Mutational analysis of a minibinder against TsaE

The target was the bacterial tRNA threonylcarbamoyladenosine biosynthesis protein TsaE.

Target sequence: MQIMQQKTMYILTKENFSGLPLLPKKGERIFLRGDLGSGKTTISRHIISCLLGIQIPVKSPTYIYYNKYGENIYHFDLYRLQSYDDFVNIGGEEILDNPENICLIEWPELLALRYKPTIDMEILKTEKEDERKVHITLN

Starting binder sequence: QKRFSRSFINAFANILKRAYEGGFSEDIFEEMKELVESQSDLSEEEKEEVMEIYRNYFKDFYEKNGLYQ

Predicted complex (target, then binder):
């Protein structure tokens, strides 16, 4: 069997976001999929803060496409890119192909046919305002 | 790496983005099927692989609405 995925579901609230037991390693890519306001940036901030060992302000890089943190952590938001060519033009392939880099990618749809995430997160709102259902697939 | 043309990648991504923004619909699903079926350069195995990627992005929606059968 060539599908060696592990799937887990978490129920997250504002009070337990730090309970998500996931830290990527060099060469890993996290796809964060979810609607506007689903908490993608909040989860990204938590992960980046844990990787750096300090609390930092992280905002979605929607209009600049990505920010770099530390030596090798990249946080992308691809919502506003119009084509895969735009992703290439901003240097995205060089960043994702570098095995030293850790990449967190919000709105990864442009990449779906070219890159497979090591960690795929689907973040869904529930009927409770402060609650999120997070489906995690480890590839 | 370059199994798929840039134009196909862009068209696929456009459909995914529109499906996400406007929600799944029969029209969007048929548009994806037509796109994939029109790719003469893809084997039937590659076409199924692409459709599986599409379904994975919308798995929860398919299951709740009975479209994933």
């Amino acid at each position: 069997m060539q599908i060696m995925q592990q799937k887990t579901m978490y129920i997250l609230t504002k009070e337990n976001f730090s309970g998500l037991p996931l830290l990527p390693k060099k060469g890993e890519r996290i796809f964060l999929r979810g609607d506007l306001g689903s908490g993608k940036t909040t989860i990204s901030r938590h992960i980046i803060s844990c990787l750096l060992g300090i609390q930092i302000p992280v905002k979605s890089p929607t209009y600049i496409y990505y920010n770099k943190y530390g030596e090798n952590i990249y946080h992308f938001d691809l919502y506003r890119l119009q084509s895969y060519d735009d992703f290439v033009n901003i240097g995205g392939e060089e960043i994702l192909d570098n095995p030293e880099n850790i990449c967190l990618i919000e709105w990864p749809e442009l990449l779906a046919l070219r890159y497979k995430p090591t960690i795929d997160m689907e973040i869904l709102k529930t009927e409770k305002e402060d609650e999120r259902k997070v489906h995690i697939t480890l590839n | 790496q370059k199994r798929f043309s840039r134009s196909f990648i862009n068209a696929f991504a456009n459909i995914l983005k529109r499906a996400y923004e406007g929600g799944f619909s029969e029209d969007i699903f048929e548009e994806m099927k037509e796109l994939v079926e029109s790719q003469s350069d893809l084997s039937e195995e590659e076409k199924e692989e692409v459709m599986e990627i599409y379904r994975n992005y919308f798995k929860d929606f398919y299951e709740k609405n009975g479209l994933y059968q």

All structures and outcomes described here were computational predictions, and binding was never measured.

The first candidate changed binder Gln1 to Tyr and Tyr57 to Gln. In the parent, initially the starting design, Gln1 grazed target Arg114, while Tyr57 in helix 3 lay against target Arg33, Glu109 and Ala112. The candidate underperformed in silico. Tyr1 reached target Arg114 and Lys116, but Gln57 kept only a backbone hydrogen bond to Arg33, suggesting that the ring's packing was missed.

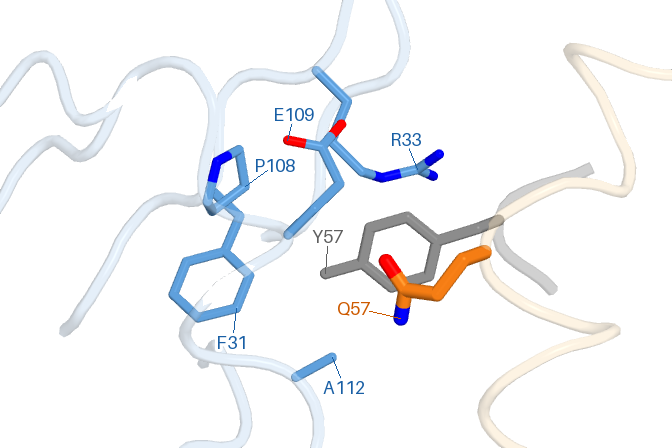
Tyr57 to Gln near target Arg33, Glu109 and Ala112, with the old side chain gray, the new one orange and target residues blue. Each close-up shows one of several predicted models, with close polar atoms joined by dashes; the text follows the consensus of the predictions, so the two can differ.

Lys17 to Val was paired with Val50 to Trp. Lys17 in helix 1 had hydrogen-bonded to the backbone of target Tyr79, and Val50 in helix 3 had touched target Leu113. The predicted loss was large, and the binder could not be reliably placed. Either the lost bond or crowding by tryptophan could have been responsible.

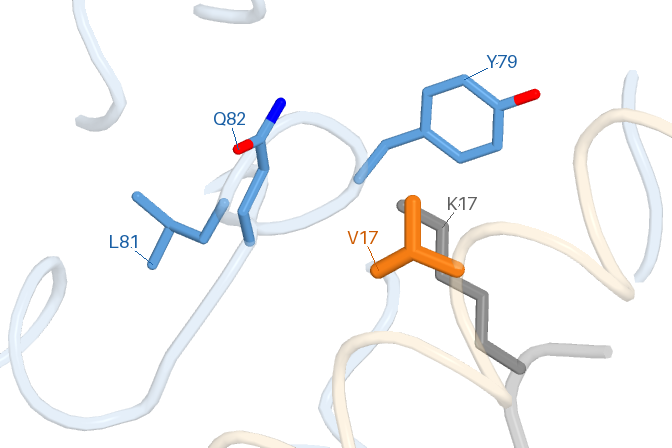
Lys17 to Val near target Tyr79, Leu81 and Gln82.

Next came Phe8 to Ile, Ile53 to Arg and Tyr57 to Asn. Phe8 had rested on target Leu113, Ile53 had brushed it, and Tyr57 had covered neighboring Ala112. This was predicted to be severely damaging. No dependable complex emerged, perhaps because a nonpolar interface lost two rings and received a charge.

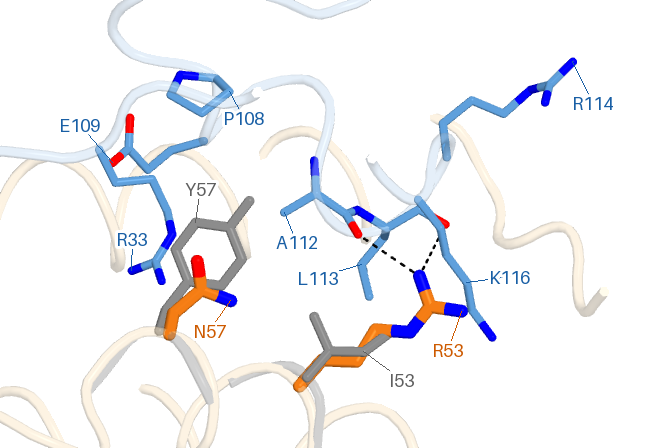
Tyr57 to Asn and Ile53 to Arg near target Arg33, Ala112 and Leu113.

Gln1 to Asp, Phe4 to Ile and Asn10 to Phe altered residues touching target Arg114, Leu113 and Ser83, respectively. The candidate was predicted to bind worse. Asp1 and Ile4 bonded through their backbones to Arg114, and Phe10 met target Gln82 and Ser83. Reduced Leu113 packing and the loss of Asn10's hydrogen bond to the target Tyr84 backbone probably outweighed these additions.

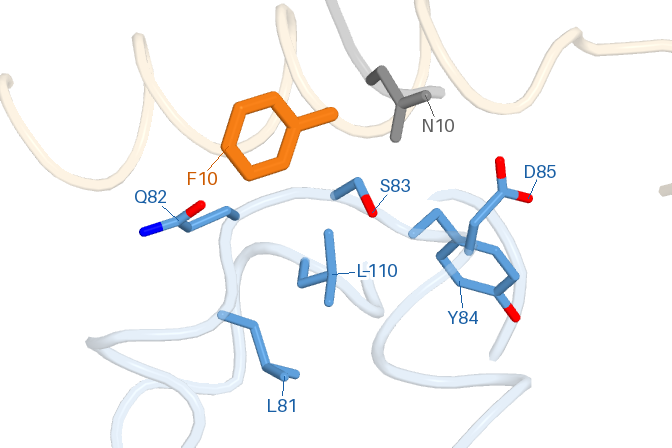
Asn10 to Phe near target Gln82, Ser83 and Tyr84.

Another candidate combined Asn10 to His, Glu21 to Val and Asn56 to Leu. Asn10 and Glu21 had hydrogen-bonded to target Tyr84 and Tyr79, while Asn56 had skimmed target Arg33 and Asp120. A predicted loss followed. His10 bonded to the target Gln82 backbone instead, Val21 scarcely reached Tyr79, and Leu56 found no lasting partner, so the original hydrogen bonds may have mattered.

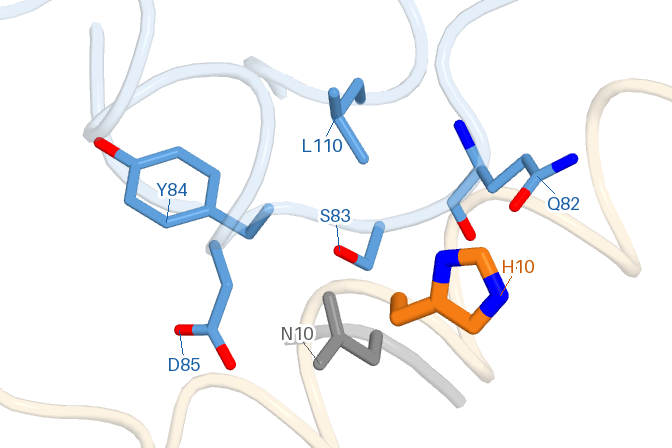
Asn10 to His near target Gln82, Ser83 and Tyr84.

Gln1 to Trp and Val50 to Tyr enlarged residues beside target Arg114 and Leu113. They were predicted to weaken binding greatly, leaving no trustworthy binding mode. This second aromatic substitution suggested limited room at position 50, although neither was tested alone.

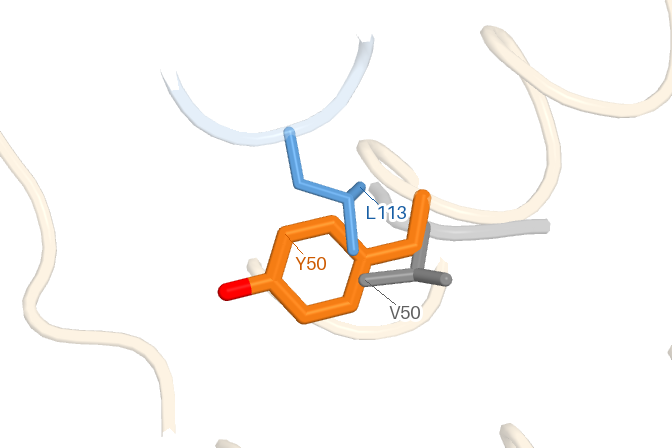
Val50 to Tyr beside target Leu113.

In helix 1, Arg6 to Asn accompanied Asn10 to Asp. Arg6 had lain against target Tyr84 and formed a salt bridge with target Asp85, while Asn10 had bonded to the Tyr84 backbone. The pair was predicted to be advantageous, and this candidate became the parent. Asn6 retained the packing and hydrogen-bonded to target Asp85 and Arg114. Asp10 preserved the backbone bond, a role well suited to a carboxylate. Removing positive charge near Arg114 may also have helped.

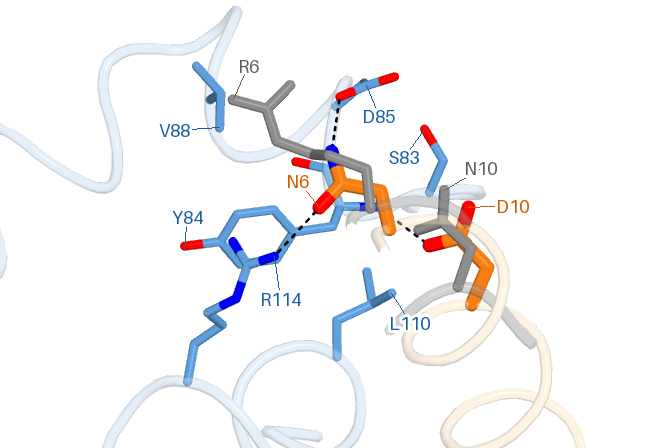
Arg6 to Asn and Asn10 to Asp near target Tyr84, Asp85 and Arg114.

Phe8 to Leu, Lys17 to Arg and Lys64 to Ala followed. In the parent, Phe8 touched target Leu113, Lys17 touched target Glu109, and Lys64 had no regular partner. The candidate outperformed that parent in silico and replaced it. Leu8 kept its contact and Ala64 grazed target Leu124. Arg17 formed a salt bridge with Glu109 and bonded to the backbones of target Leu78 and Leu81, making its guanidinium group, with several hydrogen-bond donors, the likeliest contributor.

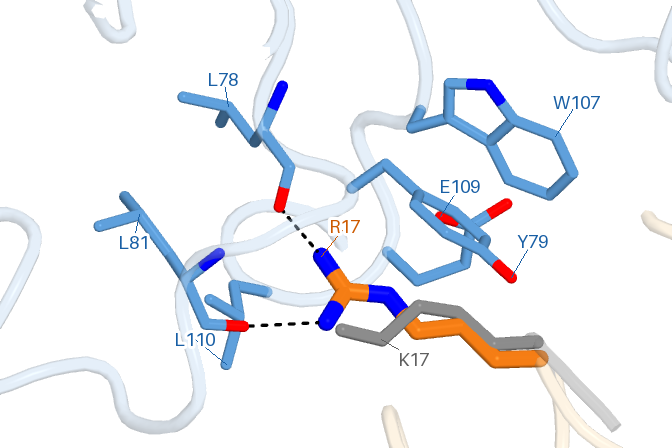
Lys17 to Arg near target Leu78, Leu81 and Glu109.

Asp10 to Leu and Tyr57 to Phe changed the partners of target Tyr84 and Arg33, respectively. Binding was predicted to be much worse. Phe57 kept the tyrosine's contacts, whereas Leu10 touched only target Gln82, and binder Asn6 and Arg17 lost contacts too. This pointed to the missing hydrogen bond at position 10, without excluding a role for the tyrosine hydroxyl.

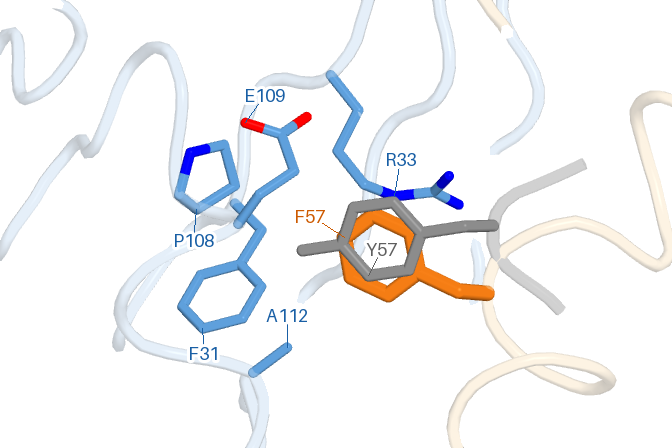
Tyr57 to Phe near target Arg33, Glu109 and Ala112.

The next candidate carried Glu21 to Gln, Asp60 to Ser and Phe61 to Tyr. Glu21 had bonded to target Tyr79, Asp60 had sat by target Glu122 and His135, and Phe61 had lacked a persistent contact. The set was predicted to be tolerated, with no clear change, and the parent was retained. New hydrogen bonds from Ser60 to target Arg33 and Glu122 possibly offset diminished contact with Tyr79.

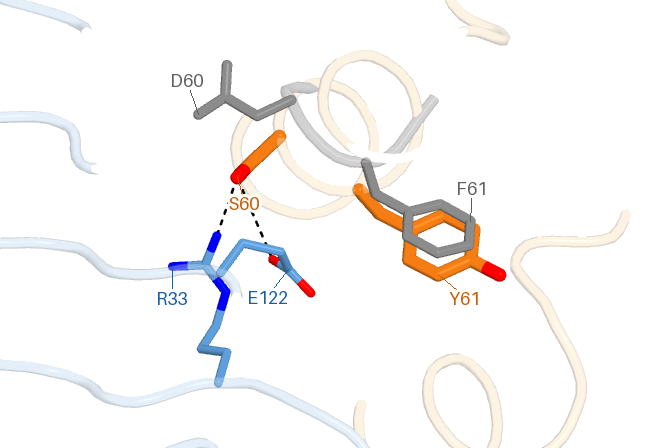
Asp60 to Ser and Phe61 to Tyr near target Arg33 and Glu122, with the parent superimposed on the new pose.

Glu21 to Met and Val50 to Phe replaced residues contacting target Tyr79 and Leu113. The result was a large predicted loss. Met21 lay against target Tyr79 and Trp107 without the hydrogen bond. Phe50 still met Leu113, but binder Leu8 no longer did, again consistent with crowding by a ring at position 50.

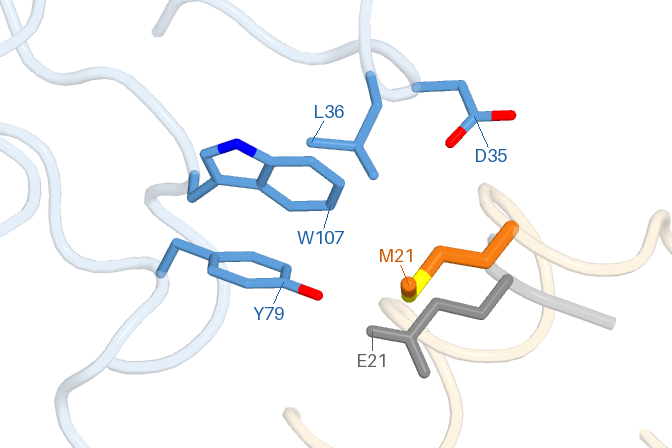
Glu21 to Met near target Tyr79 and Trp107.

Phe4 to Ser, Ala13 to Thr and Arg17 to Glu were introduced together. Phe4 had touched target Leu113, and the other two had contacted target Glu109 and Leu110. The candidate underperformed badly in silico and had no reliable placement. Reversing the charge beside Glu109 plausibly caused repulsion, though the other mutations could have contributed.

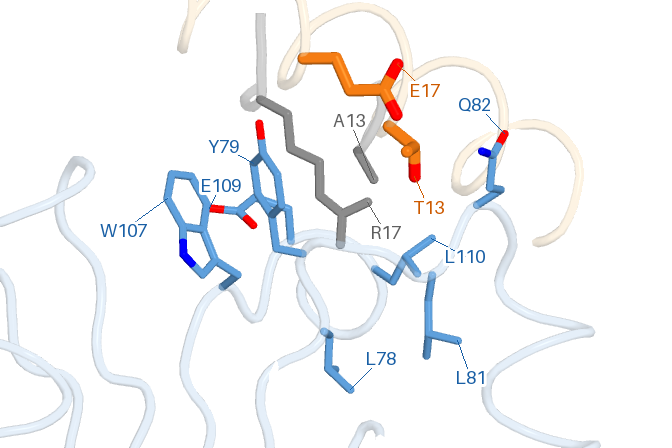
Arg17 to Glu and Ala13 to Thr near target Glu109 and Leu110, with the candidate superimposed on the parent's pose.

Phe4 to Arg, Ile9 to Gln and Tyr57 to Arg came next. Phe4 and Ile9 had shared target Leu113, Ile9 had also met target Tyr84 and Leu110, and Tyr57 had rested on target Arg33. The combination was predicted to be highly damaging. The binder's position became uncertain, probably because polar groups replaced hydrophobic packing and brought positive charge near target arginines.

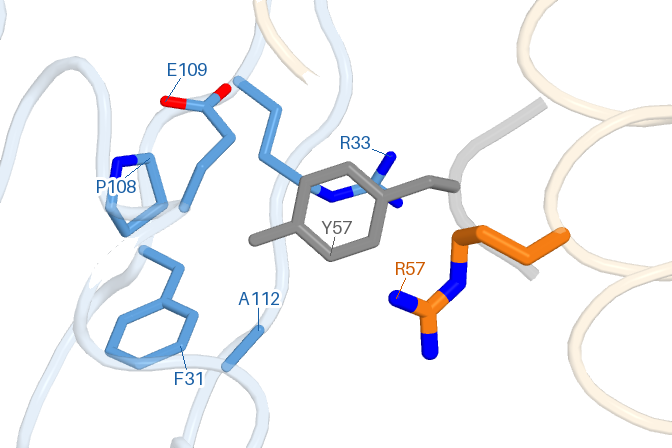
Tyr57 to Arg near target Arg33 and Ala112, with the candidate superimposed on the parent's pose.

Tyr20 to Glu was combined with Asn65 to Arg. Tyr20 had leaned on target Gly34 and Trp107, while Asn65 had made no consistent contact. These mutations were predicted to strengthen binding and were carried forward. Glu20 formed a salt bridge with target Arg33, and Arg65 formed one with target Glu122 while touching target Leu124. The charge pairs apparently outweighed both Glu20's proximity to target Glu109 and Glu122 and the loss of binder Phe4's contacts.

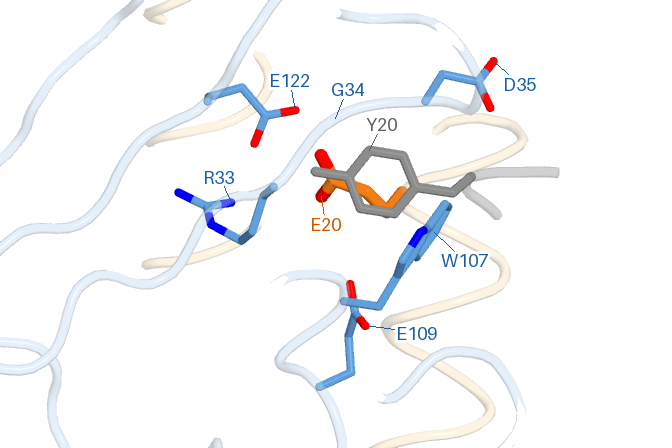
Tyr20 to Glu near target Arg33, Glu109 and Glu122.

Phe12 to Tyr and Tyr57 to Asn altered two rings that met target Ala112. The candidate was predicted to bind worse than the new parent. Tyr12 stayed against target Ala112 and Leu113, but Asn57 made no stable contact, which seemed the likelier cause.

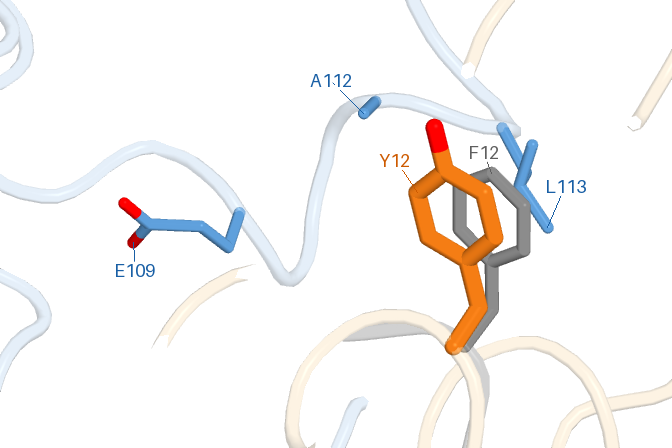
Phe12 to Tyr near target Ala112 and Leu113.

Glu20 to Tyr, together with Tyr57 to Asn, changed two partners of target Arg33. This produced a predicted loss. Tyr20 hydrogen-bonded to Arg33 and lay against it, while Asn57 hardly reached it. The new contacts presumably could not replace both the salt bridge and Tyr57's packing.

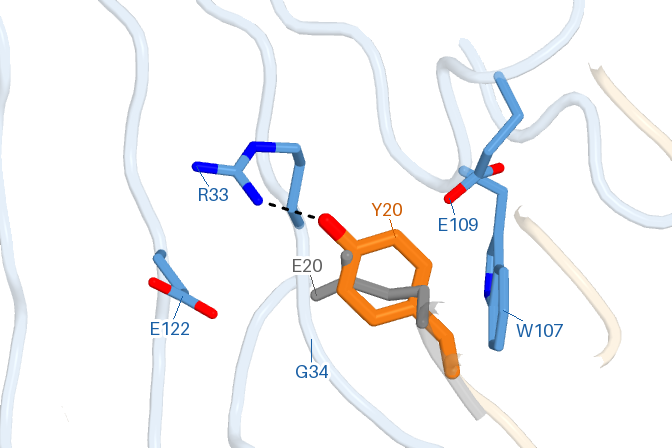
Glu20 to Tyr near target Arg33 and Trp107.

Asn56 to Asp was likewise paired with Tyr57 to Asn. Only Tyr57 had steadily engaged the target, at Arg33 and Ala112. The candidate underperformed in silico. Asp56 remained unengaged and Asn57 offered just a backbone hydrogen bond to Arg33, further implicating the missing ring.

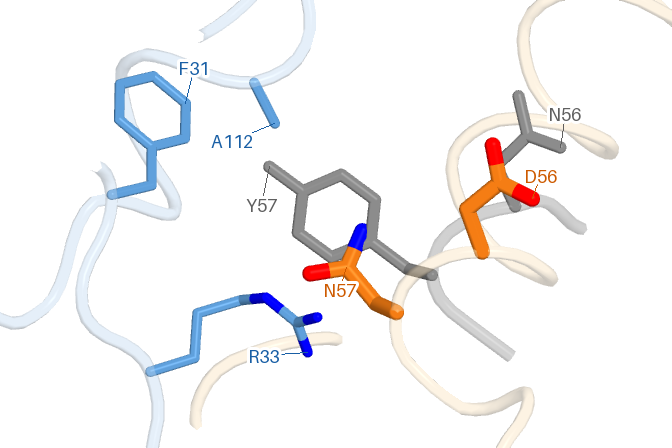
Tyr57 to Asn and Asn56 to Asp near target Phe31, Arg33 and Ala112.

Leu16 to Tyr, Glu20 to Asn and Glu21 to Arg changed residues contacting target Glu109, Arg33 and Tyr79, respectively. They were predicted to weaken binding. Tyr16 still touched Glu109 and Asn20 hydrogen-bonded to it, but Arg21 had no lasting partner. Losing both glutamates' interactions was the probable cost.

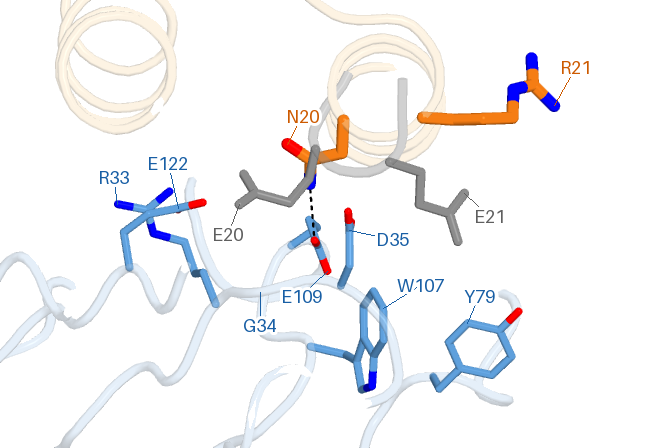
Glu20 to Asn and Glu21 to Arg near target Arg33, Tyr79 and Glu109.

The best design, predicted to bind far better than the starting one, carried Arg6 to Asn, Phe8 to Leu, Asn10 to Asp, Lys17 to Arg, Tyr20 to Glu, Lys64 to Ala and Asn65 to Arg.

Final binder sequence: QKRFSNSLIDAFANILRRAEEGGFSEDIFEEMKELVESQSDLSEEEKEEVMEIYRNYFKDFYEARGLYQ

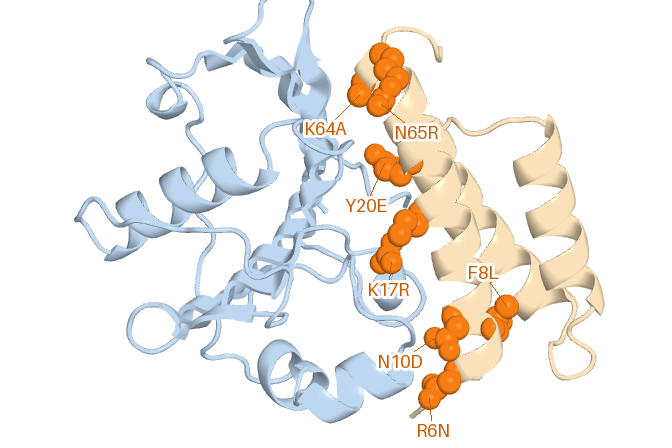
The final complex, with the target pale blue, the binder pale orange and mutated side chains as orange spheres.

Overall, the predictions favored a nonpolar center surrounded by matched polar groups. Binder Leu8, Ile9, Phe12, Ala13, Val50 and Ile53 covered the target patch of Leu110, Ala112 and Leu113, with binder Tyr57 against target Arg33 and Ala112. Around this center, the preferred design placed short hydrogen-bonding side chains at positions 6 and 10 for target Asp85 and Tyr84, arginines at 17 and 65 for target Glu109 and Glu122, and glutamates at 20 and 21 for target Arg33 and Tyr79. The predictions disfavored candidates with aromatic bulk at 50, nonaromatic polar residues at 57, larger side chains at 10, or valine or glutamate at 17. Because mutations were always made in combination, these individual preferences remained inferences.